Recognition of a sodium:proton antiporter by an antibody Fv

The surface covered by this antibody, on a sodium:proton antiporter from Pseudomonadota, consisted of an exposed strand and a neighbouring helix. The strand offered backbone hydrogen bonds, and the helix presented aliphatic side chains among charged ones.

Target sequence: MRRVTAALGLTGRFVRALVLSAWQTVRVIFRASTDADRAPVPAFVRVRFAPMTETGAALLGCMVSLTPGTTTLDIDMGQHELLVHVLDRADIDGLVDGIRTDFEPGLLALFGTGEGA

Starting heavy chain (HC) and light chain (LC) variable domains: VH: QVQLKQSGAELVRPGASVKLSCKASGYNFTNSAYNWLKKRPGQGLEWIARIDIEDGDIYYNENFKDKATLTAEKSSSNVYMQLSSLTSEDSAVYFCARTYSKNIIVFGGYFQVWGTGTTVTVSS VL: DIVMTQSQKFMSTSGGDRVSITCKTSQNLGDGVAWFQQKPGQSPKLLIYSASNRYTGVSDRFTGSGSGTEFIFTISYAQSEDLADYFCHQDTDLPWTFGAGTKLELK

This is the structural model for those sequences.
């Protein structure tokens, strides 16, 4: 029951994050087409995640990559870090919030190792 | 939108202490680190110290280790810097600036969000 | 500590001219230099990061170049709203350090 509830909550948060990110991506493209000074500036970001199994980390990376505007380039299980490319560096706060509040809690409930606790 | 609101100007006497505040809004406080910087006329900015809200770690510039003390209050999203044993050399504008926590490394450009600055004047 | 040296304390413009400010560093920083603008009574504003990349919303009149130990900030067509202090900053090693600044003034 706890695993089912965590999986449902994670799925719901993921879908919400997808919709919000898609809308934000459309806004960024629209602003770039109307104001050259507002064109998106990409960034590379390393985000440390709480210890979880390789399956949990892979799912985290997939959820980030399926979110419009972000792509997981690498997962470092030794350091527990994602390397992420972000199309618009203004969205880095949203990326980090998504990981910390929308994905990581459910993934820790399902795949957490307790190592970093 | 991310904003940092700093406390108002301070006029203090030599030898006293002052506590400056910086209130954050518009983003997740715990994903951030806060920096304090000093600006005197005709001189470059000096980085004083940094507090990482995620784990509470504080790093001080060695030149300010005995001058500044950083604290934070998560419940109110406030960061504080206490300056002790004030002299005329401490008269300056002090800025708070947000960076990401040490667990989030962004390539290029750390100081994108700044507070409005707090003027501290140490009178003789 | 990494020393950031801006040898020009002041620069003048008549408007419409090209202004270049040099920042020399005490050690090789690769591209780890940023440029800031600070107008009187305001907080610093990031213009250029990683030596040459414009930050979001920054006019294309502002450009940065250089690498290693010498970095150049250029205003291609100076305007009255560009009258400010400009300073370089390194973000490679703690403690983070800044240039003393160059004040752009009206002739």
């Amino acid at each position: 029951m706890r695993r089912v509830t965590a999986a449902l909550g994670l799925t719901g948060r993921f879908v919400r994050a997808l919709v919000l990110s898609a809308w934000q991506t459309v806004r960024v493209i629209f602003r770039a087409s109307t104001d050259a000074d507002r064109a998106p500036v990409p960034a590379f970001v390393r985000v440390r995640f709480a210890p979880m199994t390789e399956t949990g980390a892979a799912l985290l990376g997939c959820m980030v990559s399926l979110t419009p505007g972000t792509t997981t380039l690498d997962i470092d299980m030794g350091q527990h870090e994602l390397l992420v490319h972000v199309l618009d560096r203004a969205d880095i706060d949203g990326l980090v919030d998504g990981i910390r509040t929308d994905f990581e809690p459910g993934l820790l409930a399902l795949f957490g190792t307790g190592e970093g606790a | 939108q991310v904003q940092l609101k700093q406390s108002g100007a301070e006029l203090v006497r030599p030898g006293a202490s002052v506590k400056l505040s910086c209130k954050a809004s518009g983003y997740n406080f715990t994903n951030s680190a806060y920096n304090w910087l000093k600006k005197r006329p005709g001189q470059g900015l000096e980085w004083i110290a940094r507090i990482d809200i995620e784990d509470g770690d504080i790093y001080y510039n060695e030149n300010f280790k005995d001058k500044a003390t950083l604290t934070a209050e998560k419940s109110s999203s406030n960061v504080y810097m206490q300056l002790s044993s004030l002299t005329s050399e401490d008269s300056a504008v002090y800025f708070c600036a947000r960076t990401y926590s040490k667990n989030i490394i962004v390539f290029g450009g750390y100081f994108q969000v700044w507070g409005t600055g707090t003027t501290v004047t140490v009178s003789s | 500590d990494i020393v950031m040296t801006q040898s020009q304390k002041f620069m003048s413009t008549s408007g419409g001219d090209r202004v270049s400010i040099t920042c020399k560093t005490s050690q090789n920083l690769g591209d780890g230099v940023a440029w800031f603008q600070q107008k009187p009574g305001q907080s610093p504003k990031l213009l250029i990061y990683s030596a040459s990349n414009r930050y979001t919303g920054v006019s294309d009149r502002f450009t940065g170049s250089g690498s290693g130990t010498e970095f150049i900030f250029t205003i291609s067509y100076a305007q009255s709203e560009d009258l400010a202090d400009y300073f370089c900053h390194q973000d490679t090693d703690l403690p983070w350090t800044f240039g003393a600044g160059t004040k752009l003034e009206l002739k």

All structures and changes in binding were computed predictions, not measurements. Numbering runs sequentially along each chain, without an antibody scheme, and residues not marked HC or LC belong to the target.

At the start, the third HC loop lay along the strand, with HC Asn103, HC Ile105 and HC Phe107 bonded backbone to backbone with Arg48, Arg46 and Phe44. On the helix, HC Tyr100 and HC Val106 touched Ile92, while HC Asn31 and HC Ile104 touched Val96. Salt bridges joined HC Glu54 to Arg100 and HC Arg98 to Asp93, and LC Tyr49 rested against Arg89. Each design was compared with the best so far, called the parent sequence.

In terms of predicted binding, mutating HC isoleucine 105 to lysine and HC glycine 108 to asparagine made the first design inferior to the parent sequence. The lysine kept the backbone bond to Arg46, leaned on that residue and formed a salt bridge with Glu81. The asparagine added contact with Ala43. These apparent gains did not explain the decline.

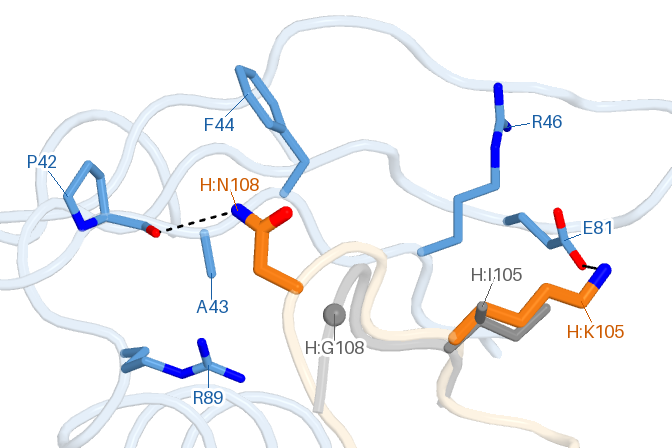
HC isoleucine 105 to lysine and glycine 108 to asparagine, with old side chains gray, new ones orange and target residues, including Ala43, Arg46 and Glu81, blue. Here and below, any dashes link polar atoms that lie close in one sampled model; the description keeps to bonds found in a majority of the models.

For HC phenylalanine 107 to leucine with HC phenylalanine 111 to glutamate, the computed binding outlook was positive, and this design became the parent sequence. Leucine held on to Phe44 but gave up Arg46, and HC Val106 lost Val45. The glutamate made no lasting contact. Its charge may have suited an arginine-rich surface, but the contacts left the gain unexplained.

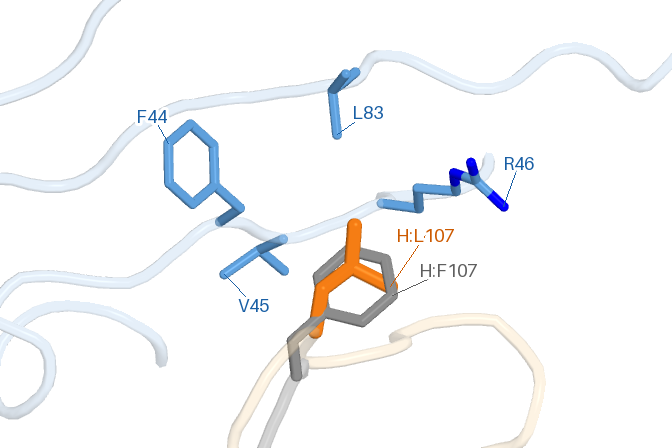
HC phenylalanine 107 to leucine beside Phe44, Val45 and Arg46.

Carrying HC isoleucine 104 to leucine and HC leucine 107 to arginine, the next design was predicted to bind far more weakly. The original residues had touched Val96 and Phe44, but the mutant could not be placed reliably. Altered branching against the helix, or a positive charge near Arg46, might have been responsible.

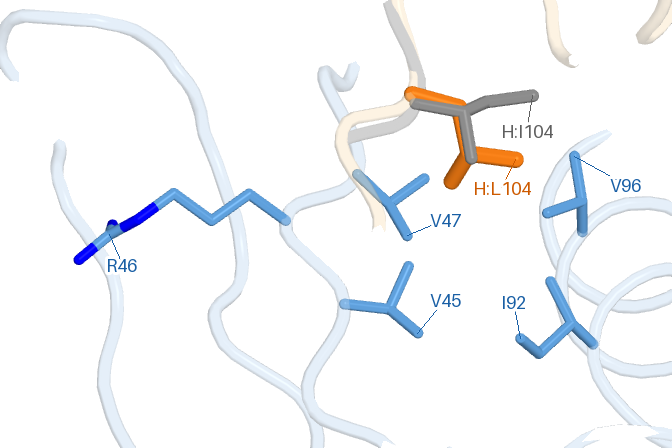
HC isoleucine 104 to leucine near Val45, Ile92 and Val96.

When introduced together, HC asparagine 31 to valine and HC leucine 107 to phenylalanine had little effect on modelled binding and were not kept. Valine met Val96 as asparagine had. The restored ring touched Phe44, Arg46 and Leu83, and HC Val106 regained Val45. Leucine therefore seemed unnecessary for the earlier gain, although the accompanying valine left this uncertain.

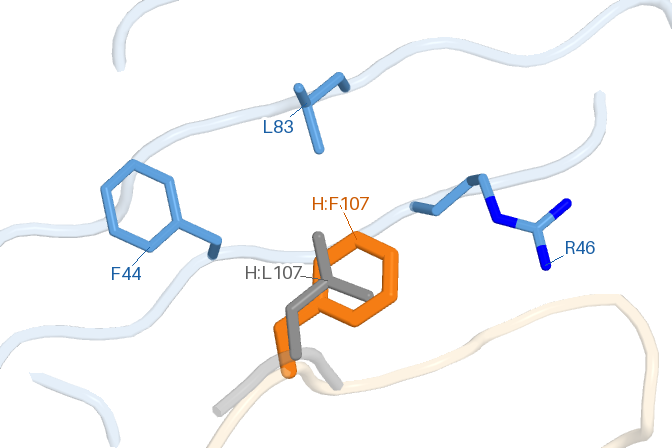
HC leucine 107 to phenylalanine beside Phe44, Arg46 and Leu83.

In predicted binding, HC asparagine 28 to leucine with HC isoleucine 105 to methionine left the design on par with the parent sequence. Leucine exchanged contact with Asp93 and a hydrogen bond to Asp97 for simple packing against Asp97. Methionine preserved the bond to Arg46, which involved only backbone atoms.

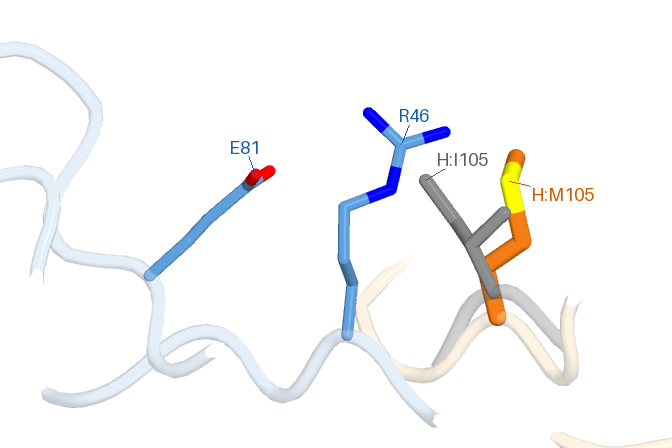
HC isoleucine 105 to methionine near Arg46 and Glu81.

For HC isoleucine 104 to serine with HC valine 106 to leucine, the predicted outlook was strongly negative. No dependable binding geometry replaced the former contacts with Val96 and Ile92. Serine may have removed needed nonpolar surface, or the longer leucine may have crowded the helix.

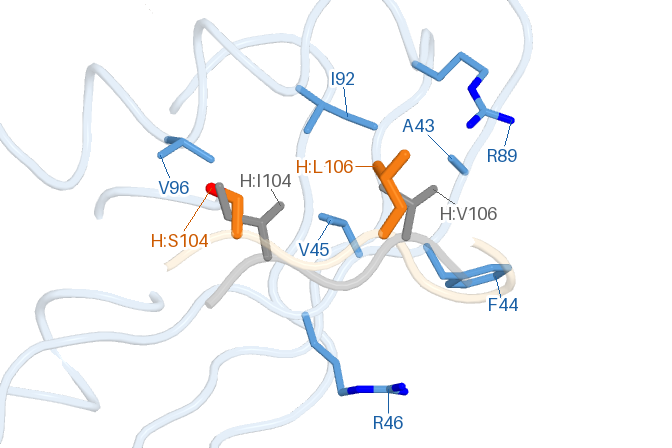
HC isoleucine 104 to serine and valine 106 to leucine near Val45, Ile92 and Val96.

With HC tyrosine 100 to asparagine and HC leucine 107 to aspartate, the design was expected to be a weaker binder. Packing against Ile92 and Phe44 disappeared at these positions, and the antibody shifted. Aspartate touched Ala43, bonded to the Phe44 backbone and formed a salt bridge with Arg89, which apparently did not repay the lost nonpolar contact.

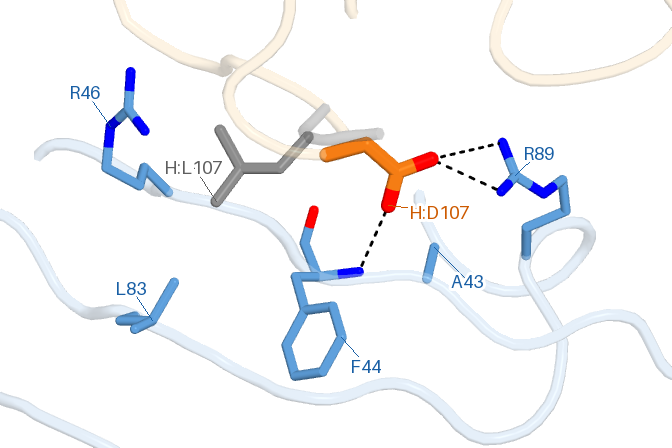
HC leucine 107 to aspartate near Ala43, Phe44 and Arg89.

Introducing HC tyrosine 27 to valine and HC isoleucine 105 to phenylalanine left computed binding about the same. Valine, like tyrosine, only grazed Asp93. Phenylalanine maintained the backbone bond to Arg46, but its ring found no partner, suggesting that hydrophobic bulk offered little there.

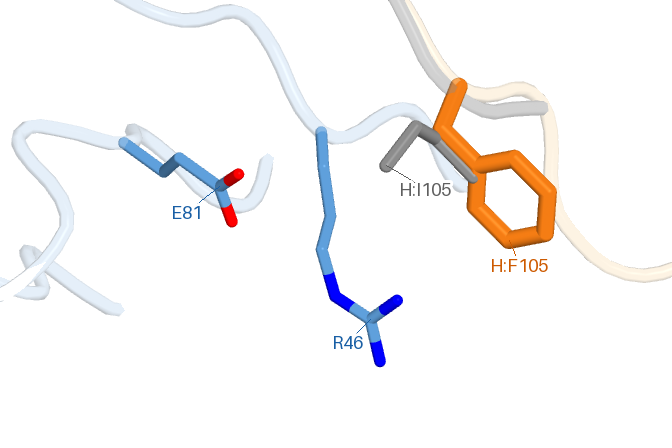
HC isoleucine 105 to phenylalanine near Arg46 and Glu81.

In modelled binding, HC asparagine 103 to aspartate with HC isoleucine 104 to proline made the design far inferior. The parent residues had engaged Arg48 and Val96, whereas the mutant gave no trustworthy complex. Proline restricts backbone geometry and may have distorted the segment that paired with the strand.

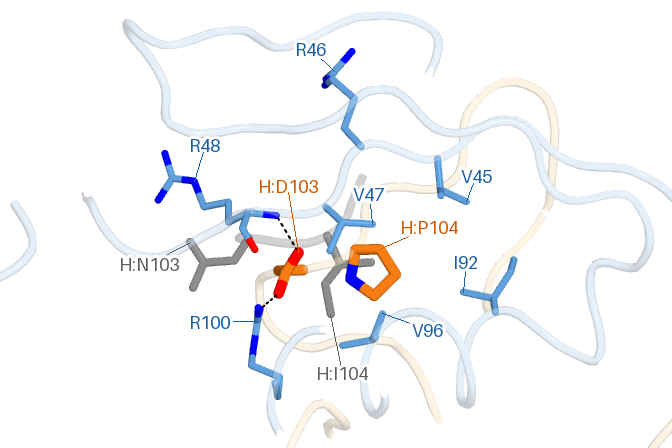
HC asparagine 103 to aspartate and isoleucine 104 to proline near Arg46, Arg48 and Val96.

For HC valine 106 to tyrosine with HC leucine 107 to valine, the computed outlook was negative. Tyrosine touched Ala43 as well as Ile92, and the new valine reached Val45 and Arg46 while retaining Phe44. The broader contacts did not account for the loss, though an aromatic ring may have fitted awkwardly between strand and helix.

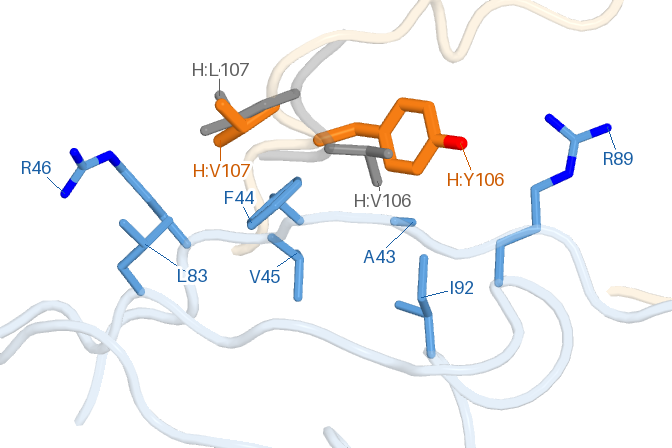
HC valine 106 to tyrosine and leucine 107 to valine near Ala43, Phe44 and Ile92.

Carrying HC asparagine 103 to aspartate and HC leucine 107 to glutamate, the design was predicted to bind much like the parent sequence, which was retained. Both positions kept their backbone bonds and packing, and aspartate added a salt bridge to Arg48 without net benefit. Its tolerance here pointed to proline as the likelier problem in the earlier pairing.

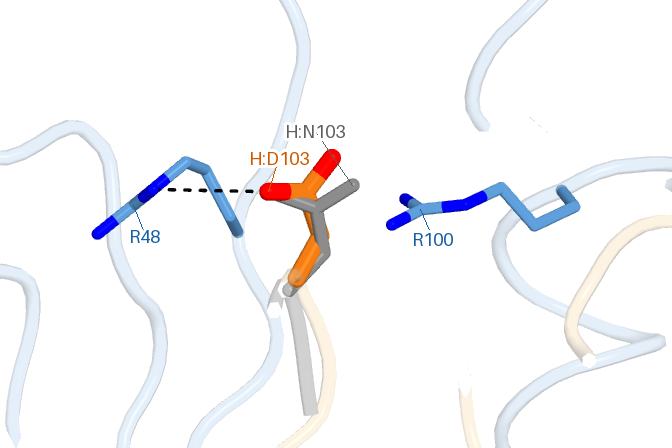
HC asparagine 103 to aspartate near Arg48 and Arg100.

When introduced together, HC asparagine 31 to lysine and HC isoleucine 104 to valine severely impaired predicted binding. Both original residues had rested on Val96, and the mutant's placement was uncertain. Valine may have underfilled the site, or lysine may have been repelled by Arg100.

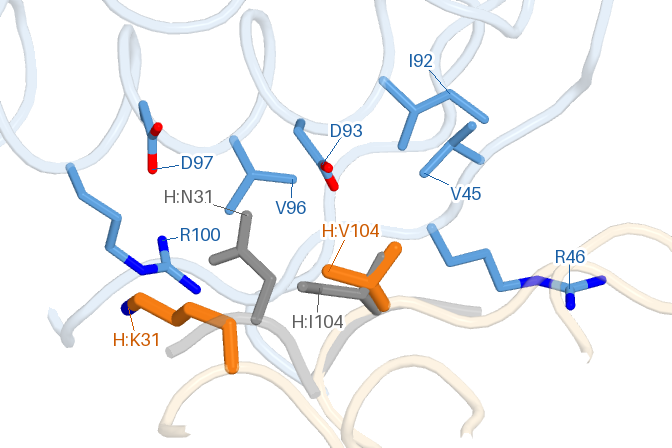
HC asparagine 31 to lysine and isoleucine 104 to valine near Val96, Asp97 and Arg100.

In computed binding, HC isoleucine 105 to lysine with HC glycine 108 to asparagine, tried again on the current parent sequence, made the design superior, and both were carried forward. Where glycine had lacked steady contact, asparagine hydrogen-bonded to the backbones of Pro42 and Phe44, packed against Ala43 and Phe44, and bonded to Arg89 through its own backbone. Lysine simply kept the Arg46 pairing. HC Leu107 gained Arg46, while HC Val106 lost Ile92. Since the same pair had fared worse at the start, its value apparently depended on HC Leu107, HC Glu111 or both.

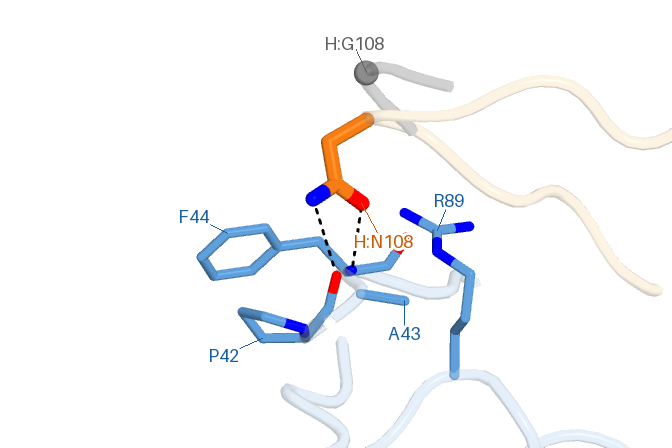
HC glycine 108 to asparagine beside Pro42, Ala43, Phe44 and Arg89.

For HC tyrosine 100 to asparagine with HC glycine 109 to proline, the modelled outlook was strongly negative. Proline met Arg89, HC Glu111 formed a salt bridge with it, and HC Val106 regained Ile92. However, the tyrosine's contact with Ile92 vanished, and HC Asn108 lost Ala43 and its bonds to Pro42 and Phe44. Both the missing ring and a stiffened loop could have contributed.

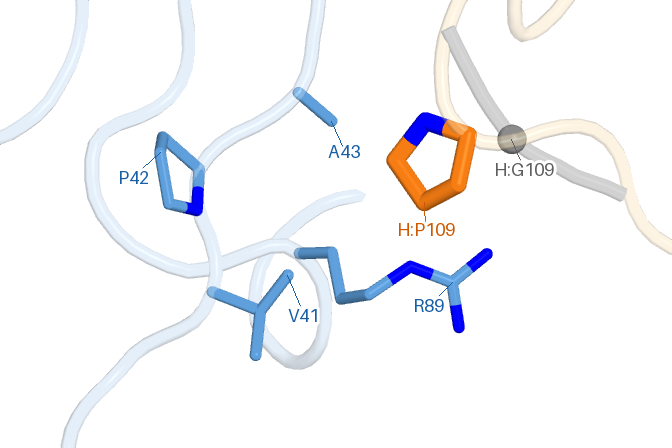
HC glycine 109 to proline near Pro42, Ala43 and Arg89.

With HC tyrosine 100 to tryptophan and HC isoleucine 104 to glutamine, the design was predicted to be a weaker binder. Tryptophan kept Ile92 and added Asp93, and glutamine still touched Val96. The contacts showed no clear cause, but placing a polar amide against valine may have been costly.

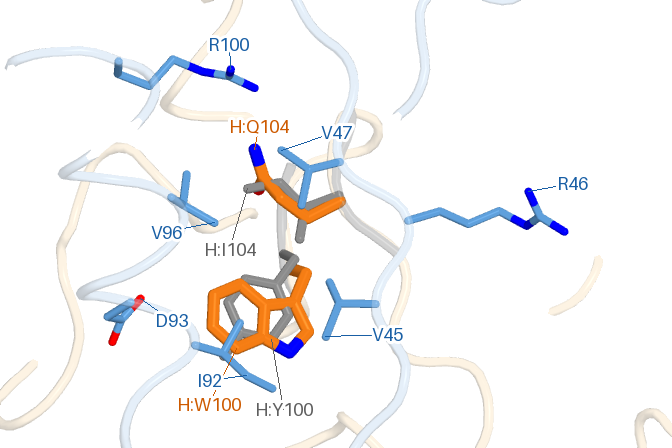
HC tyrosine 100 to tryptophan and isoleucine 104 to glutamine near Ile92, Asp93 and Val96.

Introducing HC glycine 109 to leucine and HC tyrosine 110 to phenylalanine improved predicted binding and gave a new parent sequence. Glycine had only brushed Arg89, whereas leucine lay against Val41, Ala43 and Arg89. Phenylalanine skimmed Arg89 where tyrosine had made no steady contact, and HC Asn108 lost its bond to that arginine. The added nonpolar packing plausibly helped, though neither mutation was tested alone.

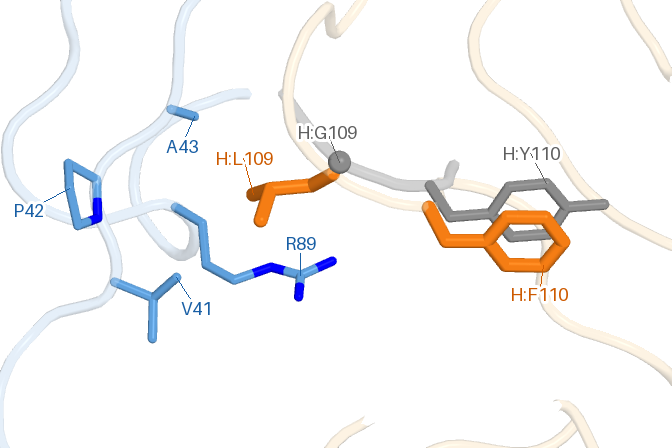
HC glycine 109 to leucine and tyrosine 110 to phenylalanine near Val41, Ala43 and Arg89.

In expected binding, HC lysine 105 to aspartate with HC leucine 107 to tryptophan made the design far inferior. Both backbone pairings survived, and tryptophan stayed on Phe44 while exchanging Arg46 for Leu83. So small a change hardly explained the loss, although repulsion from Glu81 or crowding by the indole was possible.

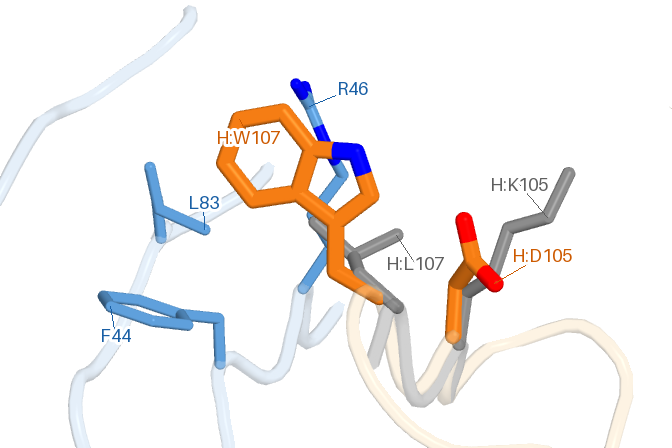
HC lysine 105 to aspartate and leucine 107 to tryptophan near Phe44, Arg46 and Leu83.

The best design thus carried Lys105, Leu107, Asn108, Leu109, Phe110 and Glu111 in the HC, with the LC unchanged. Its interface was confidently modelled, and it was predicted to bind far better than the starting antibody.

Final sequence: VH: QVQLKQSGAELVRPGASVKLSCKASGYNFTNSAYNWLKKRPGQGLEWIARIDIEDGDIYYNENFKDKATLTAEKSSSNVYMQLSSLTSEDSAVYFCARTYSKNIKVLNLFEQVWGTGTTVTVSS VL: DIVMTQSQKFMSTSGGDRVSITCKTSQNLGDGVAWFQQKPGQSPKLLIYSASNRYTGVSDRFTGSGSGTEFIFTISYAQSEDLADYFCHQDTDLPWTFGAGTKLELK

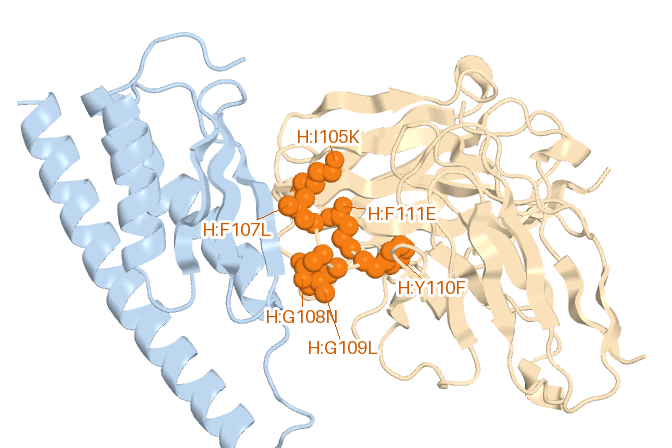
The final complex, with the target pale blue, the antibody pale orange and side chains that differ from the start as orange spheres.

The predictions favoured a loop whose backbone paired with Arg48, Arg46 and Phe44 through HC positions 103, 105 and 107. These accepted varied side chains, including leucine, phenylalanine or glutamate at HC 107. Toward the helix, they favoured aromatic HC Tyr100 on Ile92, aliphatic HC Ile104 on Val96 and compact HC Val106. Every design that replaced one of these fared worse, though always alongside another mutation. Near the start of the strand, they favoured an amide at HC 108 that could reach the target backbone, given suitable neighbours, and a leucine at HC 109 against Val41 and Ala43. They disfavoured designs with proline in the loop, aspartate at HC 105, or aspartate, arginine, valine or tryptophan at HC 107, and gave no reason to trade nonpolar packing for an extra salt bridge.